The target was BgtE-5845, from Blumeria graminis.

Target sequence: MRPFQLLSAIAVFNSLKIVAGESYWDCKGIPILFRTVHAAVELAFTSQPGSISGYPSICRTTPLRTGPDERRQFPLTDTGARWQGGGITYYVEATRDKRHCEVFGTAGGVYKCTLVLRD

Starting nanobody, numbered sequentially along the chain: QVQLVESGGGLVQPGGSLRLSCAASRSVSSFYNLGWYRQAPGKERESVASHIIDGSKYYADSVKGRFTISRDNAKNTVYLQMNSLKPEDTAVYYCTTSLGGGSEESWGQGTQVTVSS

Backbone model:
């Protein structure tokens, strides 16, 4: 029998979502679910820049393999609720086609979260 | 070290159709984003269509209603069906993948599509 392992209430909750087939970004042990990130990207490209407490923000375009595609940022929560202002602990940076879609955490300085795909 | 091989390009008259294929060296179900870019001479690359792993799709405004992206997991292949082709669709078409981290992008060698009257 494989031992049942619990990390935290958030980890247990998100493990159930993973068993239900949802991928996530791992942010130093805190999972940010696929649906949370993609909803934020949708807001980033359907909202006027700056209209939600200064977001979405438009990133400076750098030479990308994807060409001149505009990138936007939008903050994320670790609960799945829509961010509407206040502190920024996580955020997504993405293109409209999501070919570039990266999630970052801010605790202890900006760091990149790791995408974990469902098997 | 993902290898992508495009095929199906060629010369076609305006109004015609082509189907591009992209064979991948690993399972297409392991990529966050699979898609197609194109580049015409003297222009920047532009995103044409993407198939995100959650099943959602993206199309550039210039191709909506004419192009359809799809995949066949059993054949490890991504397709771009191009209908009602126009001279402005003339370009080298590249199959691309993304693992969601930017540095994991892979590109094929490209296949030429020429639409001429």
């Amino acid at each position: 029998m494989r031992p049942f392992q619990l990390l935290s209430a958030i980890a247990v909750f998100n493990s159930l979502k993973i068993v239900a087939g949802e991928s996530y970004w791992d942010c130093k042990g805190i999972p940010i679910l696929f649906r949370t990130v993609h909803a934020a990207v949708e807001l980033a490209f359907t909202s006027q820049p700056g209209s939600i407490s200064g977001y979405p923000s438009i990133c400076r375009t750098t030479p990308l393999r994807t060409g001149p595609d505009e990138r936007r940022q939008f903050p994320l929560t670790d609960t799945g609720a829509r961010w509407q202002g206040g502190g920024i602990t996580y955020y997504v940076e993405a293109t409209r086609d999501k070919r570039h879609c990266e999630v970052f955490g801010t605790a202890g300085g900006v760091y990149k979260c790791t995408l974990v795909l469902r098997d | 070290q993902v290898q992508l091989v495009e095929s199906g390009g060629g010369l076609v008259q305006p109004g015609g159709s082509l189907r591009l294929s992209c064979a991948a060296s690993r399972s297409v179900s392991s990529f966050y984003n699979l898609g197609w870019y194109r580049q015409a001479p003297g222009k920047e690359r532009e995103s044409v269509a993407s198939h995100i792993i959650d099943g959602s799709k993206y199309y550039a405004d210039s191709v909506k209603g004419r192009f359809t992206i799809s995949r066949d997991n059993a054949k490890n292949t991504v397709y771009l069906q191009m209908n009602s082709l126009k001279p402005e669709d003339t370009a080298v078409y590249y199959c691309t993948t993304s693992l969601g981290g930017g540095s994991e992008e892979s590109w094929g060698q490209g296949t030429q599509v020429t639409v001429s009257s």

All structures and binding effects described here were predicted by computation, and none was measured.

The S98D variant was predicted to bind far less strongly than the starting design, which served as the first baseline. In the binder's CDR3, S98 had lain against target R99 and hydrogen-bonded to its backbone. Aspartate might have seemed a natural partner for arginine, but it cannot donate a hydrogen bond as serine can and is costly to bury. The variant could not be reliably placed on the target.

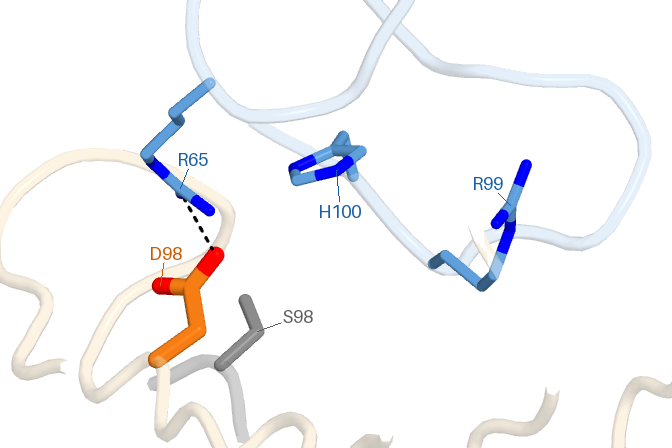
Binder mutation S98D beside target R65, R99 and H100, with the old side chain gray, the new one orange and target residues blue. In every panel, a dashed line is a polar contact in that particular model; the text follows the consensus of the predictions, so the two can differ.

Variant Y32G/L34K, in CDR1, was computed to be strongly affinity-lowering. Binder Y32 had packed against target W25, F34, H38, K98, C101 and L115 and hydrogen-bonded to H38, whereas binder L34 only grazed target R99. No dependable complex emerged. Removing the aromatic ring was a plausible cause, though the added lysine may also have contributed.

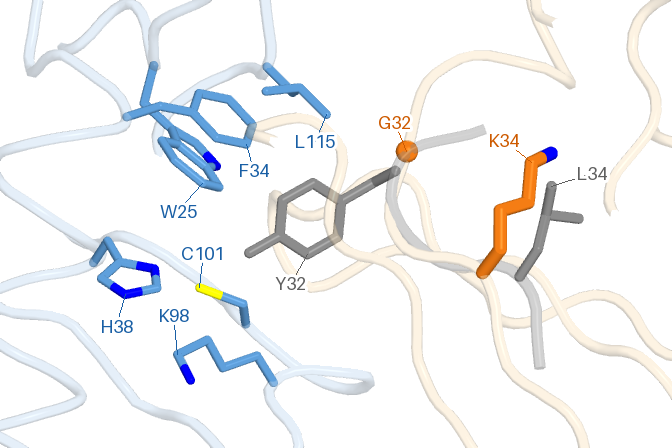
Y32G and L34K with target W25, F34, H38, K98, C101 and L115.

Introduced together, I52E, D54S and S103T compromised the predicted affinity. In CDR2, E52 gained packing on target F34 and H38 and a hydrogen bond to H38, but S54 lost the aspartate's bond to that histidine. Binder Y32 also lost its hold on H38, while T103 in CDR3 remained marginal. The new bond may have been poor compensation for the old arrangement.

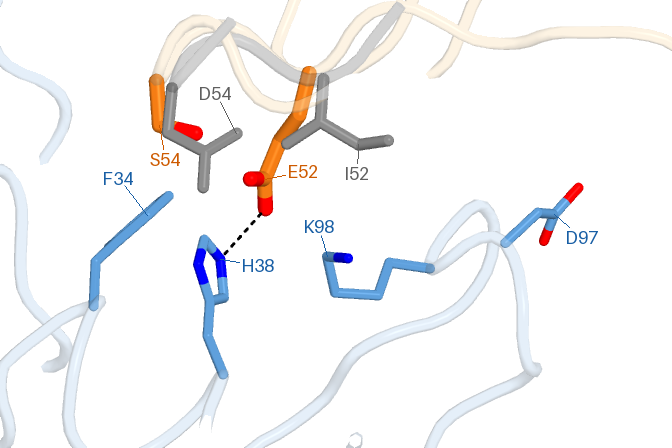
I52E and D54S with target F34, H38, D97 and K98.

N33M left the binder sticking to the target about as before in the model, and it was not retained. Methionine kept this CDR1 position against target R99 but gave up the asparagine's hydrogen bonds to the backbone of D97 and K98. Binder S50 picked up a bond to the D97 backbone, perhaps offsetting this and other losses.

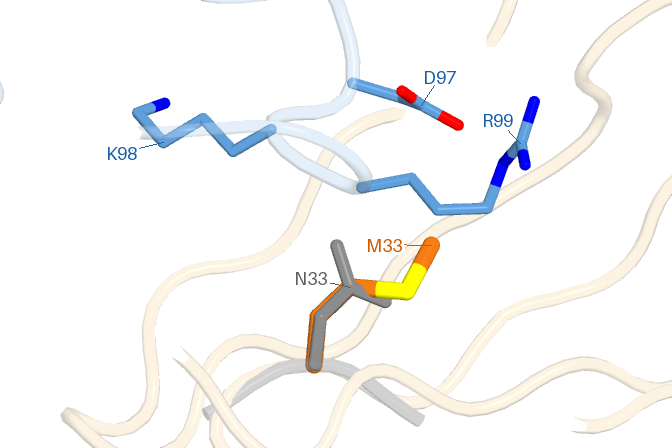
N33M with target D97, K98 and R99.

For Y58T, the predicted outcome was a loss of affinity. This CDR2 tyrosine had rested on target R96 and D97, and the variant had no reliable binding position. Threonine was probably too short to replace the ring's broad surface.

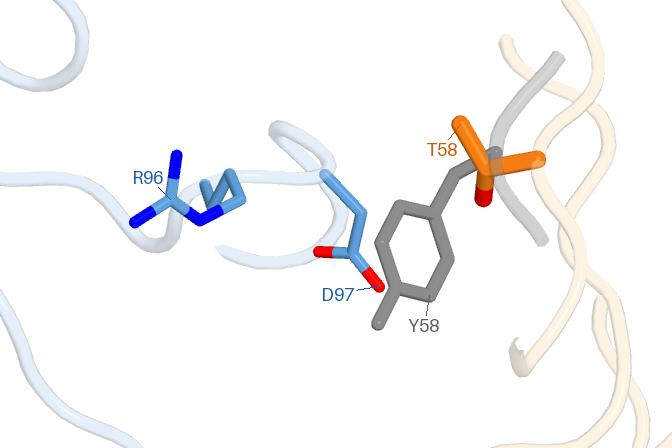
Y58T with target R96 and D97.

The S30L/L99D/G100Y variant was expected to bind less strongly. The original residues had made only glancing contacts: S30 in CDR1 with target L117, and L99 and G100 in CDR3 with target L115, G100 also with C101. No trustworthy complex was obtained. Added bulk or a charge near these nonpolar residues may have interfered, but the mutations could not be judged separately.

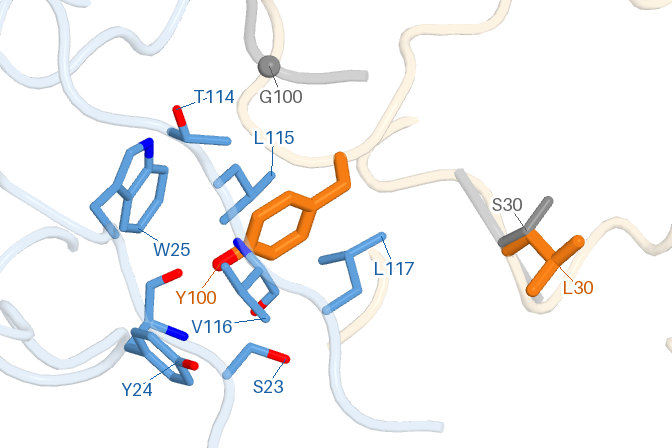
G100Y and S30L, laid onto the earlier design's pose, with target S23 to W25 and T114 to L117.

Variant I52V was computed to be affinity-enhancing and became the baseline. Isoleucine had only brushed target H38, D97 and K98, whereas valine packed against K98. Binder S50 bonded to the backbone of target D97, and binder G100 formed a backbone-to-backbone hydrogen bond with target C101. The smaller side chain may have let the binder settle closer. Since the S50 bond had also appeared in unimproved variants, it was unlikely to be the whole explanation.

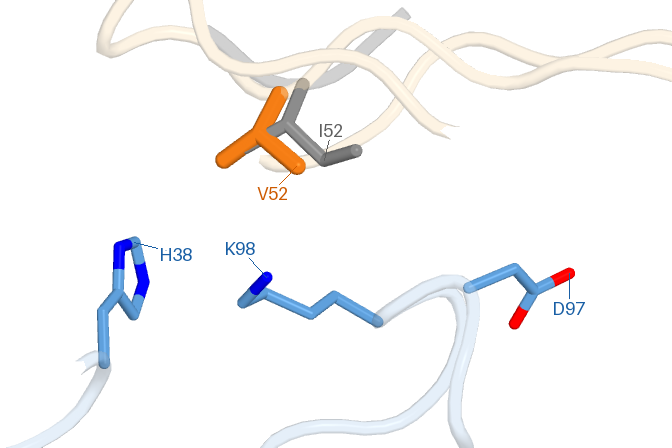
I52V with target H38, D97 and K98.

With S29G and V52L introduced, the predicted affinity was severely compromised. Glycine removed a hydrogen bond from S29, in CDR1, to target D119. Leucine still packed on target K98, but binder Y32 traded its packing there for a backbone bond, and binder N33 lost its bonds to the D97 and K98 backbone. The missing hydroxyl, the bulkier residue at 52, or both could have been responsible.

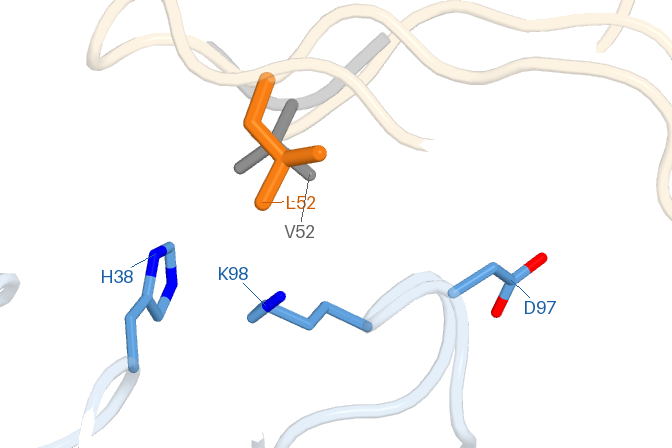
V52L with target H38, D97 and K98.

On its own, S29I made the modelled binder stick much less tightly. Isoleucine could not hydrogen-bond to target D119 and only skimmed it and L117. Binder G100 also lost its backbone bond to target C101, although binder S103 gained a bond to K112. Both replacements of S29 had thus removed the hydroxyl, suggesting that it mattered in this baseline.

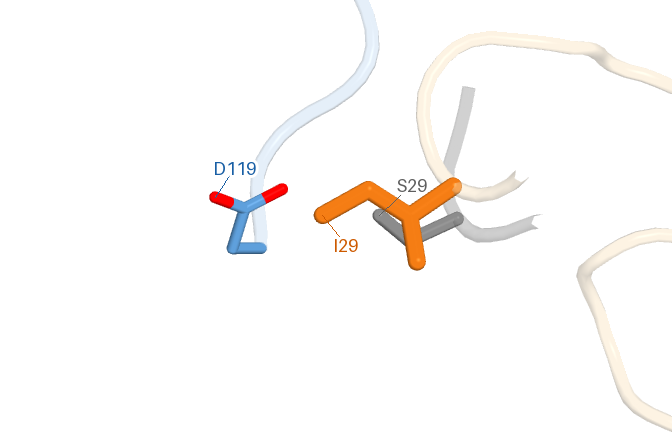
S29I with target D119.

For Y32S, the prediction was a large loss of affinity, and no credible complex was found. Serine kept a hydroxyl but could neither span the target pocket lined by W25, F34, C101 and L115 nor be expected to reach H38. This single mutation supported the inference from Y32G/L34K that the large ring anchored the binder.

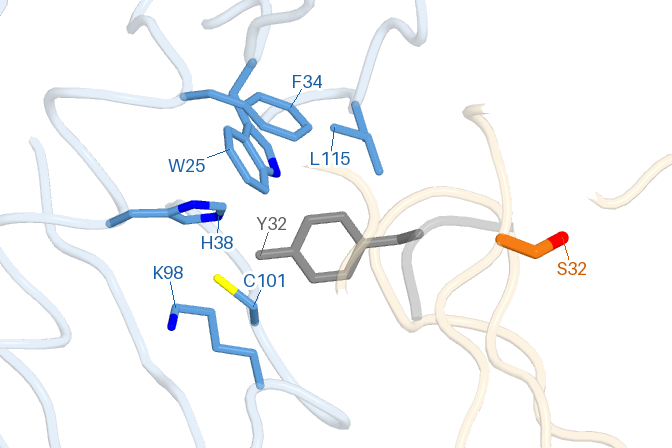
Y32S, laid onto the earlier design's pose, with target W25, F34, H38, K98, C101 and L115.

The S98P/G102S variant was predicted to bind far less strongly. Proline still lay against target R99 but, lacking both a hydroxyl and an amide hydrogen, lost the bond to its backbone. S102 gave up the glycine's faint contact with target L64 and H100. The bond from binder G100 to target C101 and the packing of binder Y32 on K98 also vanished, possibly because CDR3 had been distorted.

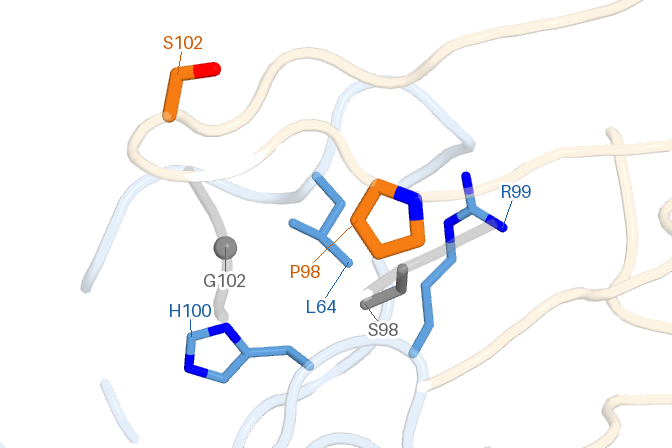
S98P and G102S with target L64, R99 and H100.

Variant G102P/E105D was computed to be affinity-enhancing, and both CDR3 mutations entered the baseline. Where glycine had scarcely met the target, proline packed on R71 and H100, and it may also have stiffened the loop. D105 preserved the glutamate's packing and salt bridge with target R99 while adding a hydrogen bond to H100. Either mutation, or both, could have supplied the gain.

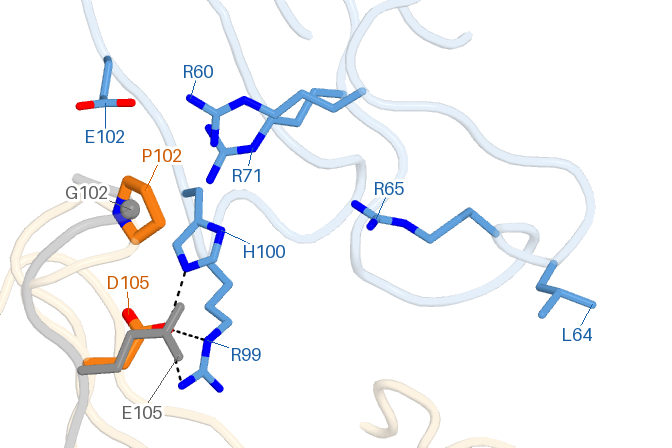
E105D and G102P with target R60, L64, R65, R71, R99, H100 and E102.

Introduced as a set, N33S, I53V and K57T improved the predicted affinity and were carried forward. S33 hydrogen-bonded to the backbone of target R99 instead of D97 and K98. In CDR2, V53 kept target F34 but released L117, while T57 made a backbone bond to target K98, where the lysine had had no stable contact. Binder Y58 gained packing on K98 and binder Y37 on T66, whereas Y32 lost its packing on K98 and binder S98 its grip on R99. The shorter side chains may together have fitted this target loop better.

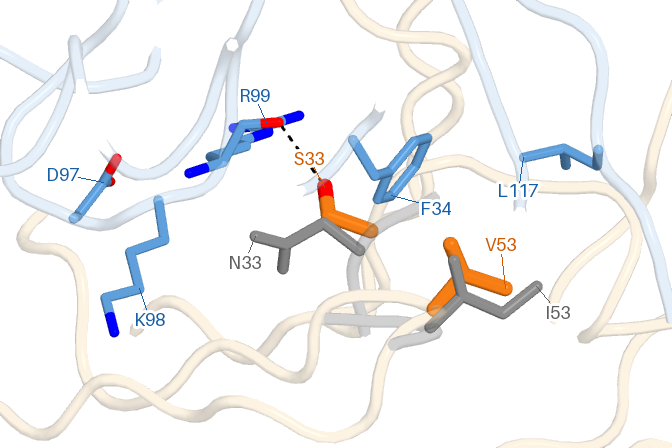
N33S and I53V with target F34, D97, K98, R99 and L117.

F31W with S98R made the binder stick much less tightly in the model. Tryptophan in CDR1 only grazed target L117, as phenylalanine had. Binder R98 formed a salt bridge with target E102, but in the framework Y37 lost its hydrogen bond to target D97 and S47 its packing there. The larger residues may have shifted the binder, at a cost the salt bridge did not cover.

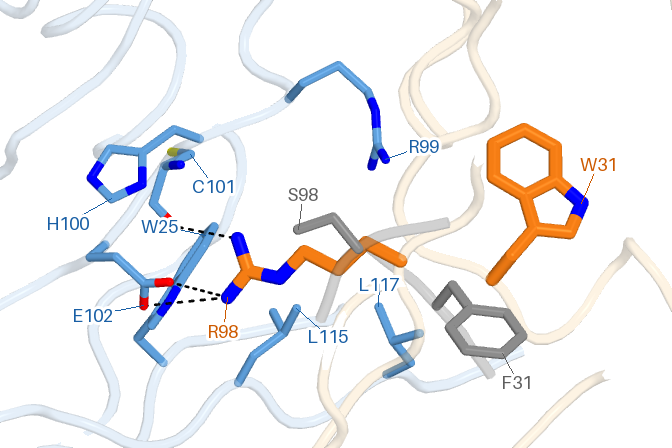
S98R and F31W with target W25, R99, H100, C101, E102, L115 and L117.

For S30R/L99K/G101S, the predicted outcome was little change in affinity, and the baseline was kept. Binder R30 and K99 stayed at the fringe, near target L117 and L115 respectively. S101, in CDR3, packed on target E102 and hydrogen-bonded to it, where glycine had hardly made contact, yet no net benefit followed.

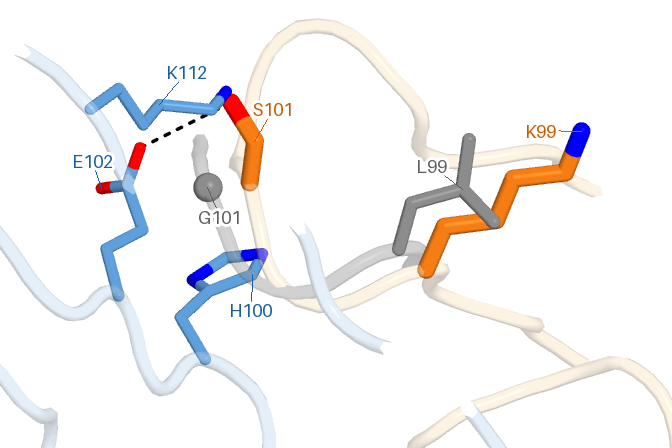
G101S and L99K with target H100, E102 and K112.

The S30R/G101S variant was likewise expected to bind about as strongly as the baseline and was not adopted. R30 remained peripheral, and S101 again bonded to target E102. Restoring binder L99 made little difference, so L99K had probably not been masking a gain. The contacts did not explain why the added bond brought none.

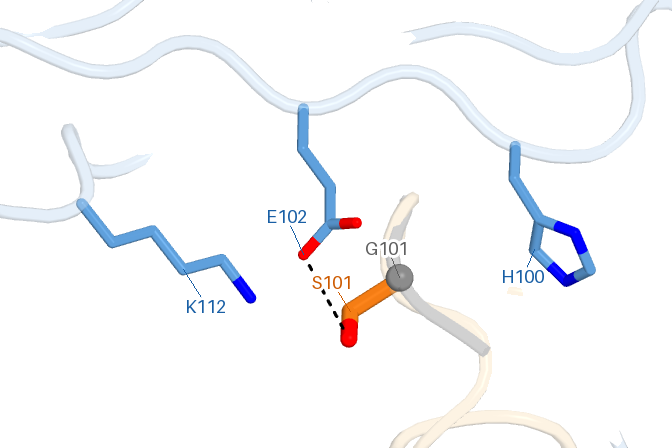
G101S with target H100, E102 and K112.

The best design therefore carried N33S, I52V, I53V, K57T, G102P and E105D. Its interface was modelled with confidence, and it was predicted to bind far more strongly than the starting nanobody.

Final sequence: QVQLVESGGGLVQPGGSLRLSCAASRSVSSFYSLGWYRQAPGKERESVASHVVDGSTYYADSVKGRFTISRDNAKNTVYLQMNSLKPEDTAVYYCTTSLGGPSEDSWGQGTQVTVSS

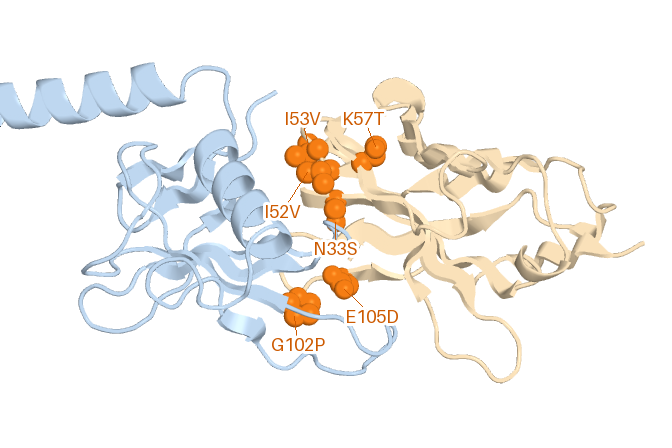
The final complex, with the target pale blue, the binder pale orange and side chains that differ from the start as orange spheres.

Overall, the predictions favored a binder with a large aromatic residue at 32, filling the target pocket around W25, F34, C101 and L115 and bonding to H38, and another at 58, covering target R96 to K98. Along the target loop from D97 to R99, they favored compact residues: valine at 52 and, as part of a combination, serine at 33 and threonine at 57. Binder V53 and D54 met target F34, with D54 also bonding to H38. In CDR3, the preferred design paired G100 with the target C101 backbone, set proline at 102 against R71 and H100, and directed acidic residues at 104 and 105 toward K112 and R99. Framework residues Y37, E44, R45, S47 and W107 extended the interface over target R65, T66, P68, D97 and R99.

The predictions argued against shrinking Y32 or Y58 and against removing the hydroxyl of S29, although that residue was not among the main final contacts. They also disfavored aspartate at binder position 98, as well as the combinations that put proline or arginine there. A new hydrogen bond or salt bridge was no assurance of better predicted binding, especially when established contacts with target H38 or D97 were lost alongside it.